# Nanobody design against competence protein TfoX

Target, competence protein TfoX from Bacteroidota: MEELSKLPNIGKTLAEKLVLIGIENASQLRNTGTENVFIRLKTVDKDACINMLCAIEGAILGIRWHDLEKVRKEELKAFFRMTNIS

Starting nanobody, numbered sequentially along the chain: QVQLQESGGGLVQAGGSLRLSCTASGRTDLLISMGWFRQAPGKEREFVATVFLMFGNTDYADSVKGRFTISRDNAKNTVYLQMNSLKPEDTAVYYCAAGKRFSSRRPEYYNYWGQGTQVTVSS

Predicted complex (target, then binder):
């Protein structure tokens, strides 16, 4: 099993939060998908931010989050705004 | 892991209405969006409408905005496409699609697809 902190964009703090919500490895992260992981993160971290959302997406893709496709980054920003309106 | 079943297609006169249904079964807990694409003969598959399942946000192609309405019944894992003021240009096979991503118009972002249902609008 691969440690989450070995993935791009995922440091120790984010890795610990992912484990708290039941995401323990890269396979679980990919199967769950960025948006669903972030929804779970919000249940244990009310301050989960857009940078964490982008970090998760980049980690799944195997790239740094600032290399995310522009259209996808805009989709994630829109999603982030929706999760904060609830 | 997710199966999509469409229904409600058929033949209708121009100016008429149809309602399409799509029911998702299987591992539906990870779905973020469901929507509709269509493909006419000799054309590429095009986006029609999508709904974000958690909050109900919707998006529509410009060609159908104001005429089509997508809606969701969460209890039934079903989305509907109410198609009003139909035109011959709306003739196509309509595909239900479901994905784990928020509000994308791009078909490659949808993980699961139905078999398609024919909609034919006659003059």

All structures and effects on binding here are a model's predictions, presumably reasonable but not measured.

## Round 1: F102→L

F102→L in the binder's CDR3 is expected to reduce affinity. Phenylalanine rests against target E35, A78, F79 and M82. Leucine keeps the backbone hydrogen bond to E35 but packs only against A78 and F79, suggesting that it covers this largely nonpolar patch less well. The starting design remains the current lead.

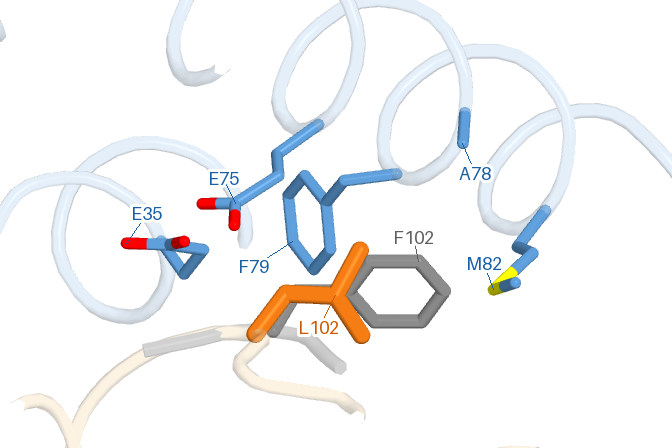
F102→L beside target E35, A78, F79 and M82, with the old side chain gray, the new one orange and target residues blue. These views use one predicted model apiece and draw its polar contacts as dashes; only those that persist from model to model count as bonds in the text.

## Round 2: K100→R and R101→E

Together, K100→R and R101→E in CDR3 are expected to reduce affinity sharply. In the current lead, K100 hydrogen-bonds to the backbone of target N31, and R101 forms a salt bridge with target E57. The variant cannot be placed reliably. Repulsion from E57 is plausible, but the two changes are not separated.

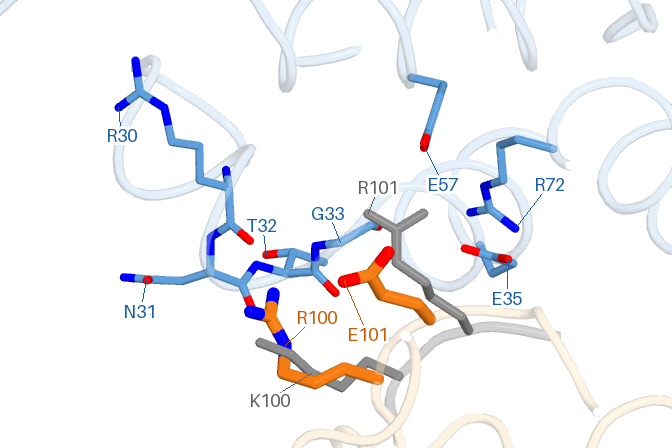
K100→R and R101→E, overlaid on the earlier pose near target N31, E35, E57 and R72.

## Round 3: S104→G

S104→G in CDR3 is expected to leave affinity about the same. Serine's hydrogen bond to target E75 disappears, as does the salt bridge from binder R106 to target E69, so neither appears essential. The current lead keeps serine.

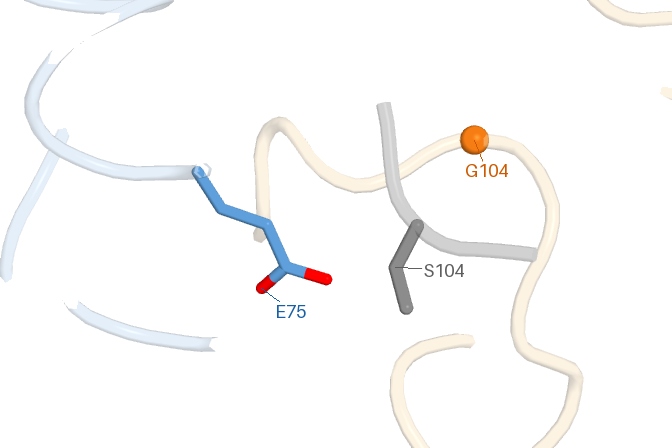
S104→G beside target E75.

## Round 4: R101→D

R101→D alone is expected to reduce affinity greatly. Arginine pairs with target E57 and lies against target R72 despite their shared positive charge. Aspartate is short and negative, probably a poor neighbor for E57, and no dependable binding pose emerges.

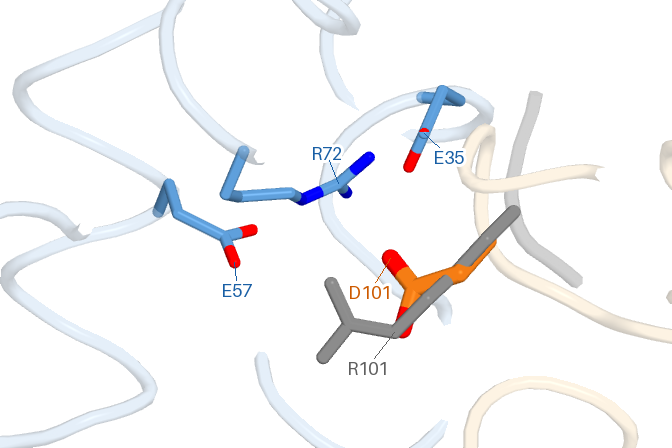
R101→D, overlaid on the earlier pose near target E35, E57 and R72.

## Round 5: F55→W

F55→W in CDR2 is expected to enhance affinity. Tryptophan keeps phenylalanine's contacts with target M82 and T83 and also reaches F79, so its larger ring probably buries more hydrophobic surface. Binder S103 gains a hydrogen bond to target E75, while binder N57 leaves M82. This variant becomes the current lead.

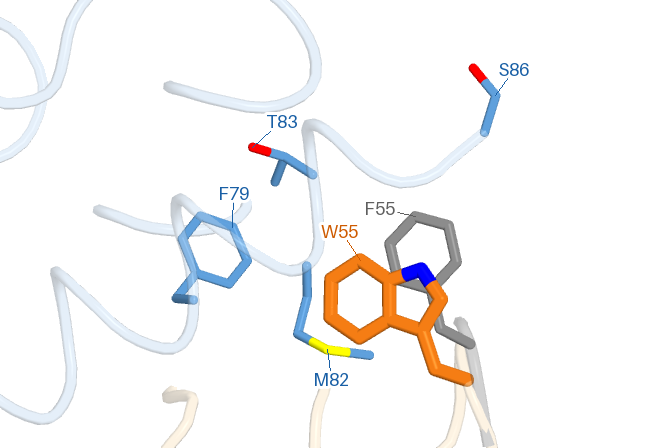
F55→W beside target F79, M82, T83 and S86.

## Round 6: F102→Q

A large reduction in affinity is expected from F102→Q. The ring that lay on target E35, A78, F79 and M82 is gone, and the binder's placement becomes uncertain. A flexible polar amide presumably suits this mostly hydrophobic surface poorly.

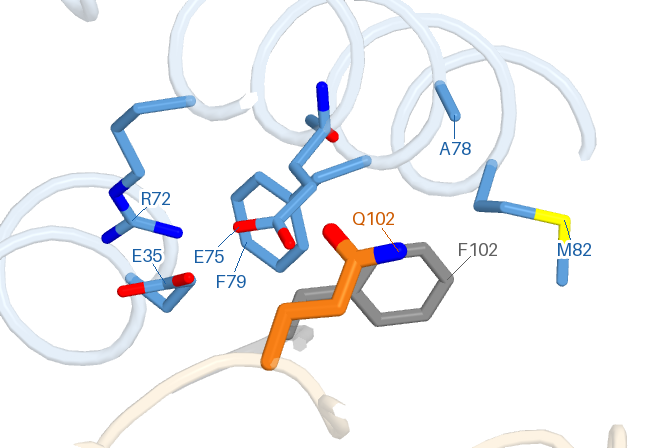
F102→Q beside target E35, A78, F79 and M82.

## Round 7: L30→F and F102→I

Combining L30→F with F102→I is expected to reduce affinity severely. In the current lead, CDR1's L30 touches target N36 and hydrogen-bonds to it through the backbone, while F102 covers the patch around target F79. The variant has no trustworthy pose, and either change could be responsible.

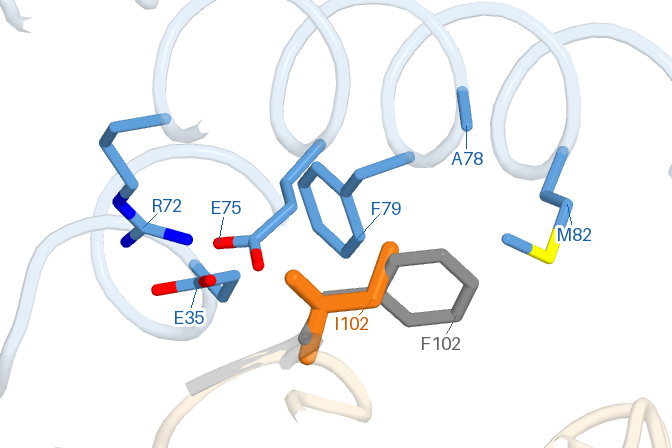
F102→I beside target E35, A78, F79 and M82.

## Round 8: W55→S

W55→S is expected to reduce affinity by a wide margin. Where tryptophan spans target F79, M82 and T83, serine only grazes M82. Binder F52 now contacts M82, but apparently cannot make up for the missing ring.

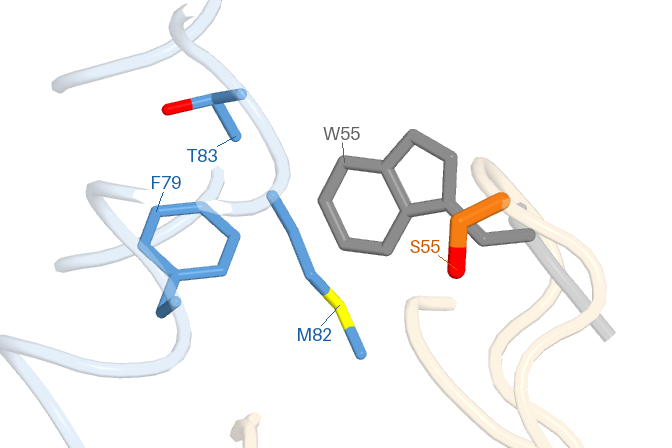
W55→S beside target F79, M82 and T83.

## Round 9: Y109→F

Reduced affinity is expected with Y109→F in CDR3. Tyrosine leans on target R72, whereas phenylalanine merely brushes target E75. Binder R101 trades its salt bridge with target E57 for one with E75, and binder R106 loses target E69. Removing the hydroxyl may shift how the loop meets these acidic residues.

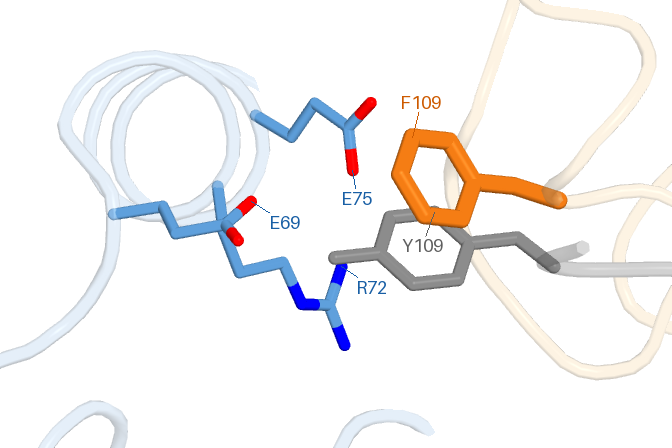
Y109→F beside target E69, R72 and E75.

## Round 10: F102→I and R106→T

F102→I with R106→T is expected to reduce affinity strongly. Isoleucine keeps the backbone hydrogen bond and touches target F79 and M82, but packs against E75 instead of E35 and A78. Threonine loses arginine's salt bridge to target E69 and its contact with target V71. Binder S103 also releases E75. New contacts from binder F52 to M82 and binder R101 to E75 apparently do not compensate, and neither change can be blamed alone.

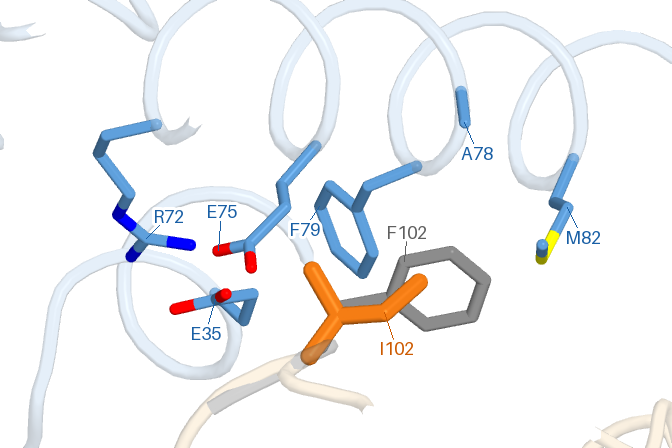
F102→I beside target E35, E75, A78, F79 and M82.

## Round 11: W55→Y

W55→Y is expected to reduce affinity. Tyrosine retains target M82 and T83 and adds a hydrogen bond to target S86, but loses F79. Binder F52 picks up F79 and M82, and binder N57 regains M82. Tryptophan's single broad surface seems to be worth more than these additions.

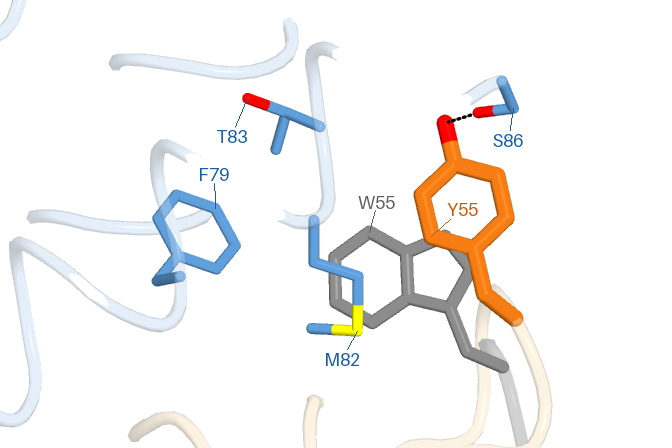
W55→Y beside target F79, M82, T83 and S86.

## Round 12: R101→L

Affinity is expected to fall steeply with R101→L. Leucine removes the like-charge pairing with target R72 but cannot form the salt bridge to target E57, and the complex has no reliable arrangement. Arginine's charge and reach seem to outweigh any repulsion.

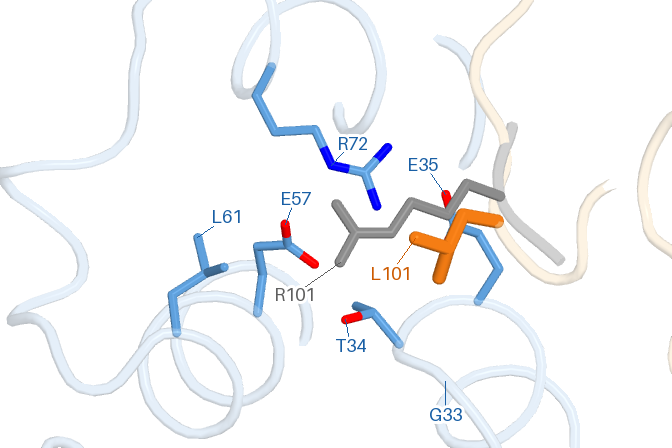
R101→L, overlaid on the earlier pose near target E35, E57, L61 and R72.

## Round 13: K100→R and R106→K

K100→R plus R106→K is expected to reduce affinity, although both preserve charge. Binder R100 still hydrogen-bonds to the backbone of target N31, but K106 holds neither target E69 nor V71. Binder R101 also switches from target E57 to E75. The contacts point toward position 106 without isolating it.

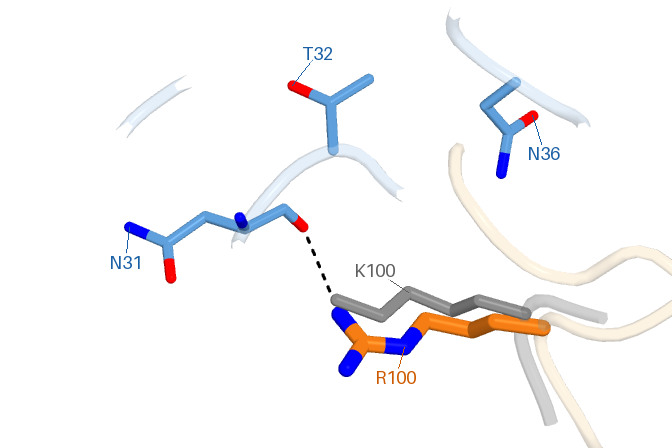
K100→R beside target N31, T32 and N36.

## Round 14: I32→T and R106→H

The pair I32→T and R106→H is expected to reduce affinity greatly. CDR1's isoleucine sits against target E35 and N36, which the smaller threonine hardly reaches, and histidine loses arginine's contacts with target E69 and V71. Binder L30 stops packing against N36, and binder R101 moves from target E57 to E75. Both loops appear to loosen, so the cost may be shared.

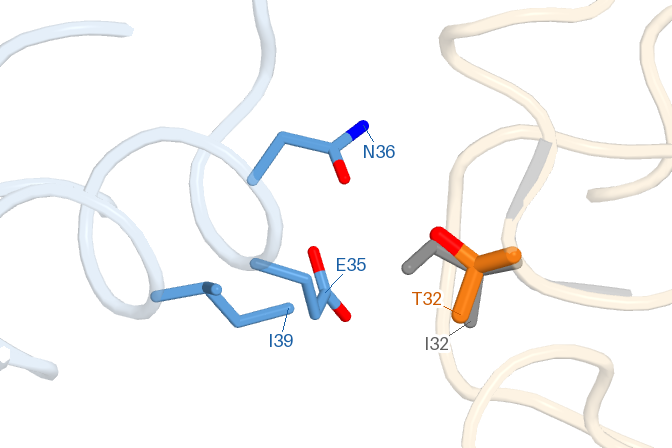
I32→T beside target E35, N36 and I39.

## Round 15: F102→Y

F102→Y is expected to enhance affinity. Tyrosine preserves the backbone hydrogen bond to target E35 and the packing against E35, A78 and F79, though it loses M82. Keeping an aromatic ring fits the earlier rounds, but the contacts do not explain the gain. Y102 joins W55 in the current lead.

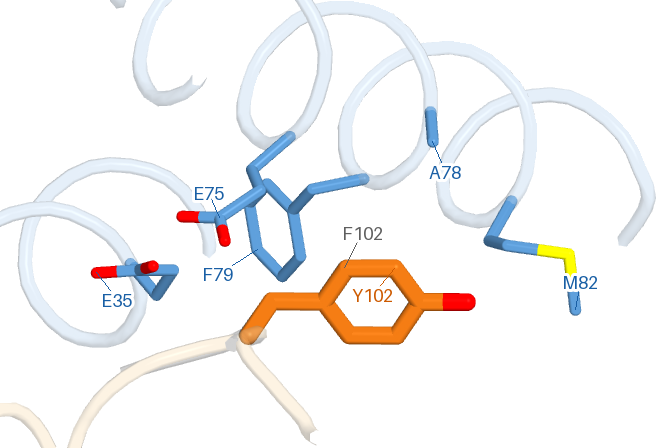
F102→Y beside target E35, E75, A78, F79 and M82.

## Round 16: R101→L

Made alongside Y102, R101→L is again expected to reduce affinity sharply. Without the arginine that engages target E57 and R72, the binder cannot be positioned with confidence. The neighboring tyrosine apparently does not relieve that dependence.

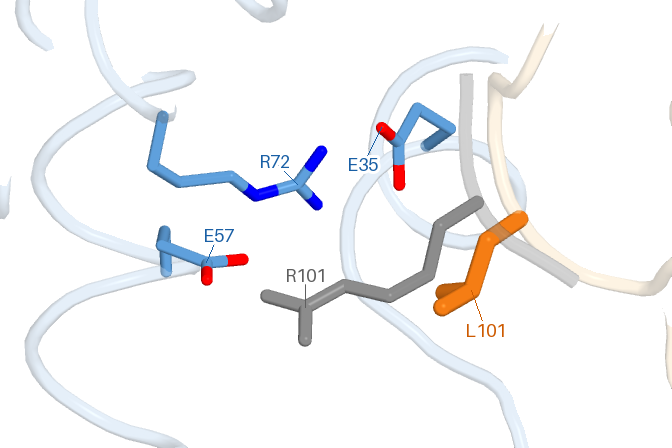
R101→L beside target E35, E57 and R72.

## Round 17: D29→E and Y109→Q

D29→E in CDR1 and Y109→Q in CDR3 are together expected to enhance affinity. Neither residue at binder position 29 holds a steady target contact, and glutamine gives up the hydrogen bond that Y109 makes to target E69 in the current lead. Binder Y102 gains target M82, while binder L30 loses target T32. Better seating of Y102 may help, but neither change can be credited alone. Both are carried forward.

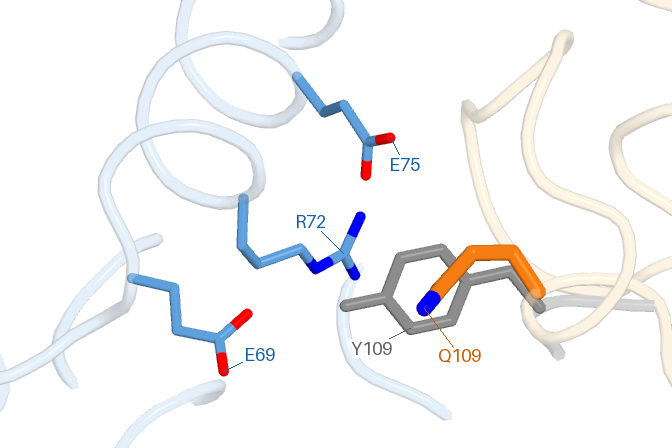
Y109→Q beside target E69, R72 and E75.

## Round 18: F52→R

F52→R in CDR2 is expected to reduce affinity. Neither side chain touches the target consistently, so the effect is probably indirect. Binder W55 loses target T83 and binder S103 loses its hydrogen bond to target E75, although binder I32 and R101 gain packing against target N36 and E35, respectively.

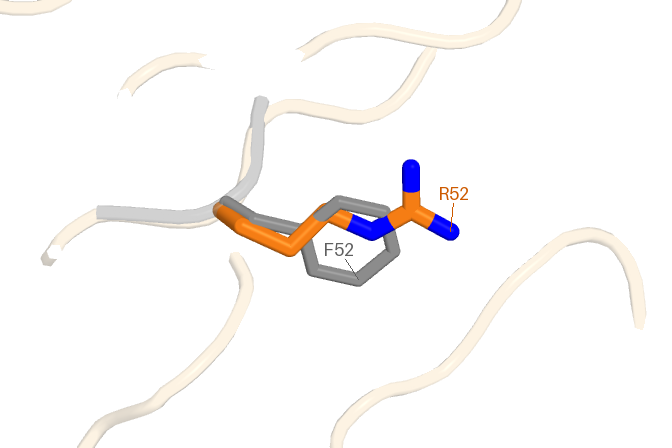
F52→R, with no target residue close enough to be drawn.

## Round 19: R101→G

A large loss of affinity is expected from R101→G. Glycine has no side chain to pair with target E57 or rest against target R72, and it may also make the loop more flexible. No convincing pose results, and arginine stays.

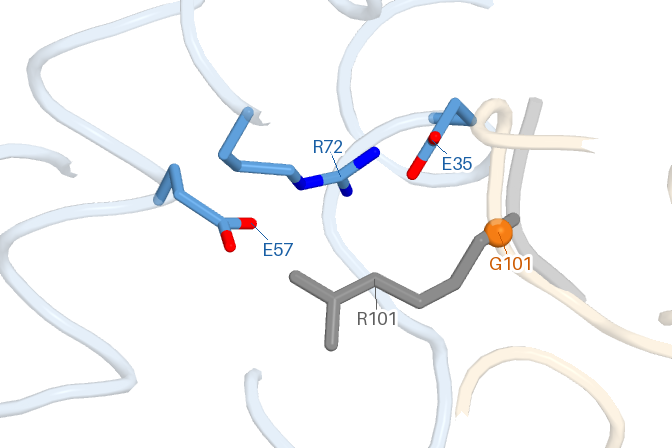
R101→G, overlaid on the earlier pose near target E35, E57 and R72.

## The resulting design: D29→E, F55→W, F102→Y and Y109→Q

The best design carries these four changes, which together are expected to enhance affinity greatly over the start. Its interface is predicted with confidence.

Final nanobody: QVQLQESGGGLVQAGGSLRLSCTASGRTELLISMGWFRQAPGKEREFVATVFLMWGNTDYADSVKGRFTISRDNAKNTVYLQMNSLKPEDTAVYYCAAGKRYSSRRPEQYNYWGQGTQVTVSS

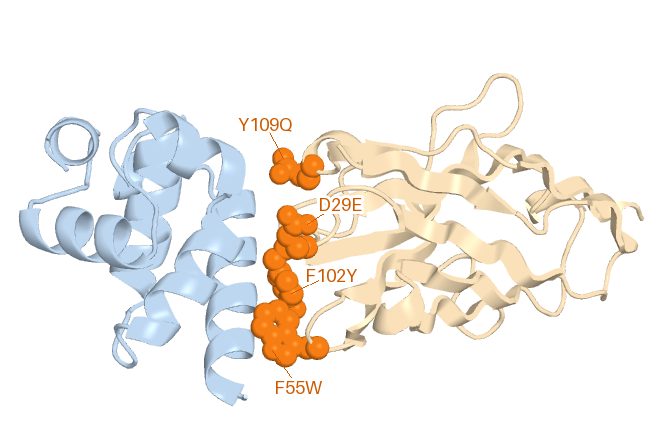
The whole final complex, with the target pale blue, the binder pale orange and the side chains that differ from the start as orange spheres.

The predictions favor large aromatic side chains on the target's helical patch of A78, F79, M82 and T83. Of those tried, tryptophan does best at binder position 55 and tyrosine at 102, whose backbone also hydrogen-bonds to target E35. They also favor arginine at binder position 101, opposite target E57, where every replacement tried leaves the pose uncertain.

Around this core, binder L30, I32 and M54 lay nonpolar side chains against target N36, E35 and I39, respectively, while binder K100 and S103 hydrogen-bond to the target's N31 backbone and E75. Binder R106, which ends up touching target V71 and pairing with E75, seems worth keeping, although it is only ever replaced alongside another change.

The predictions argue against acidic or neutral residues at binder position 101, nonaromatic residues at 102, smaller side chains at 55, arginine at 52 and phenylalanine at 109.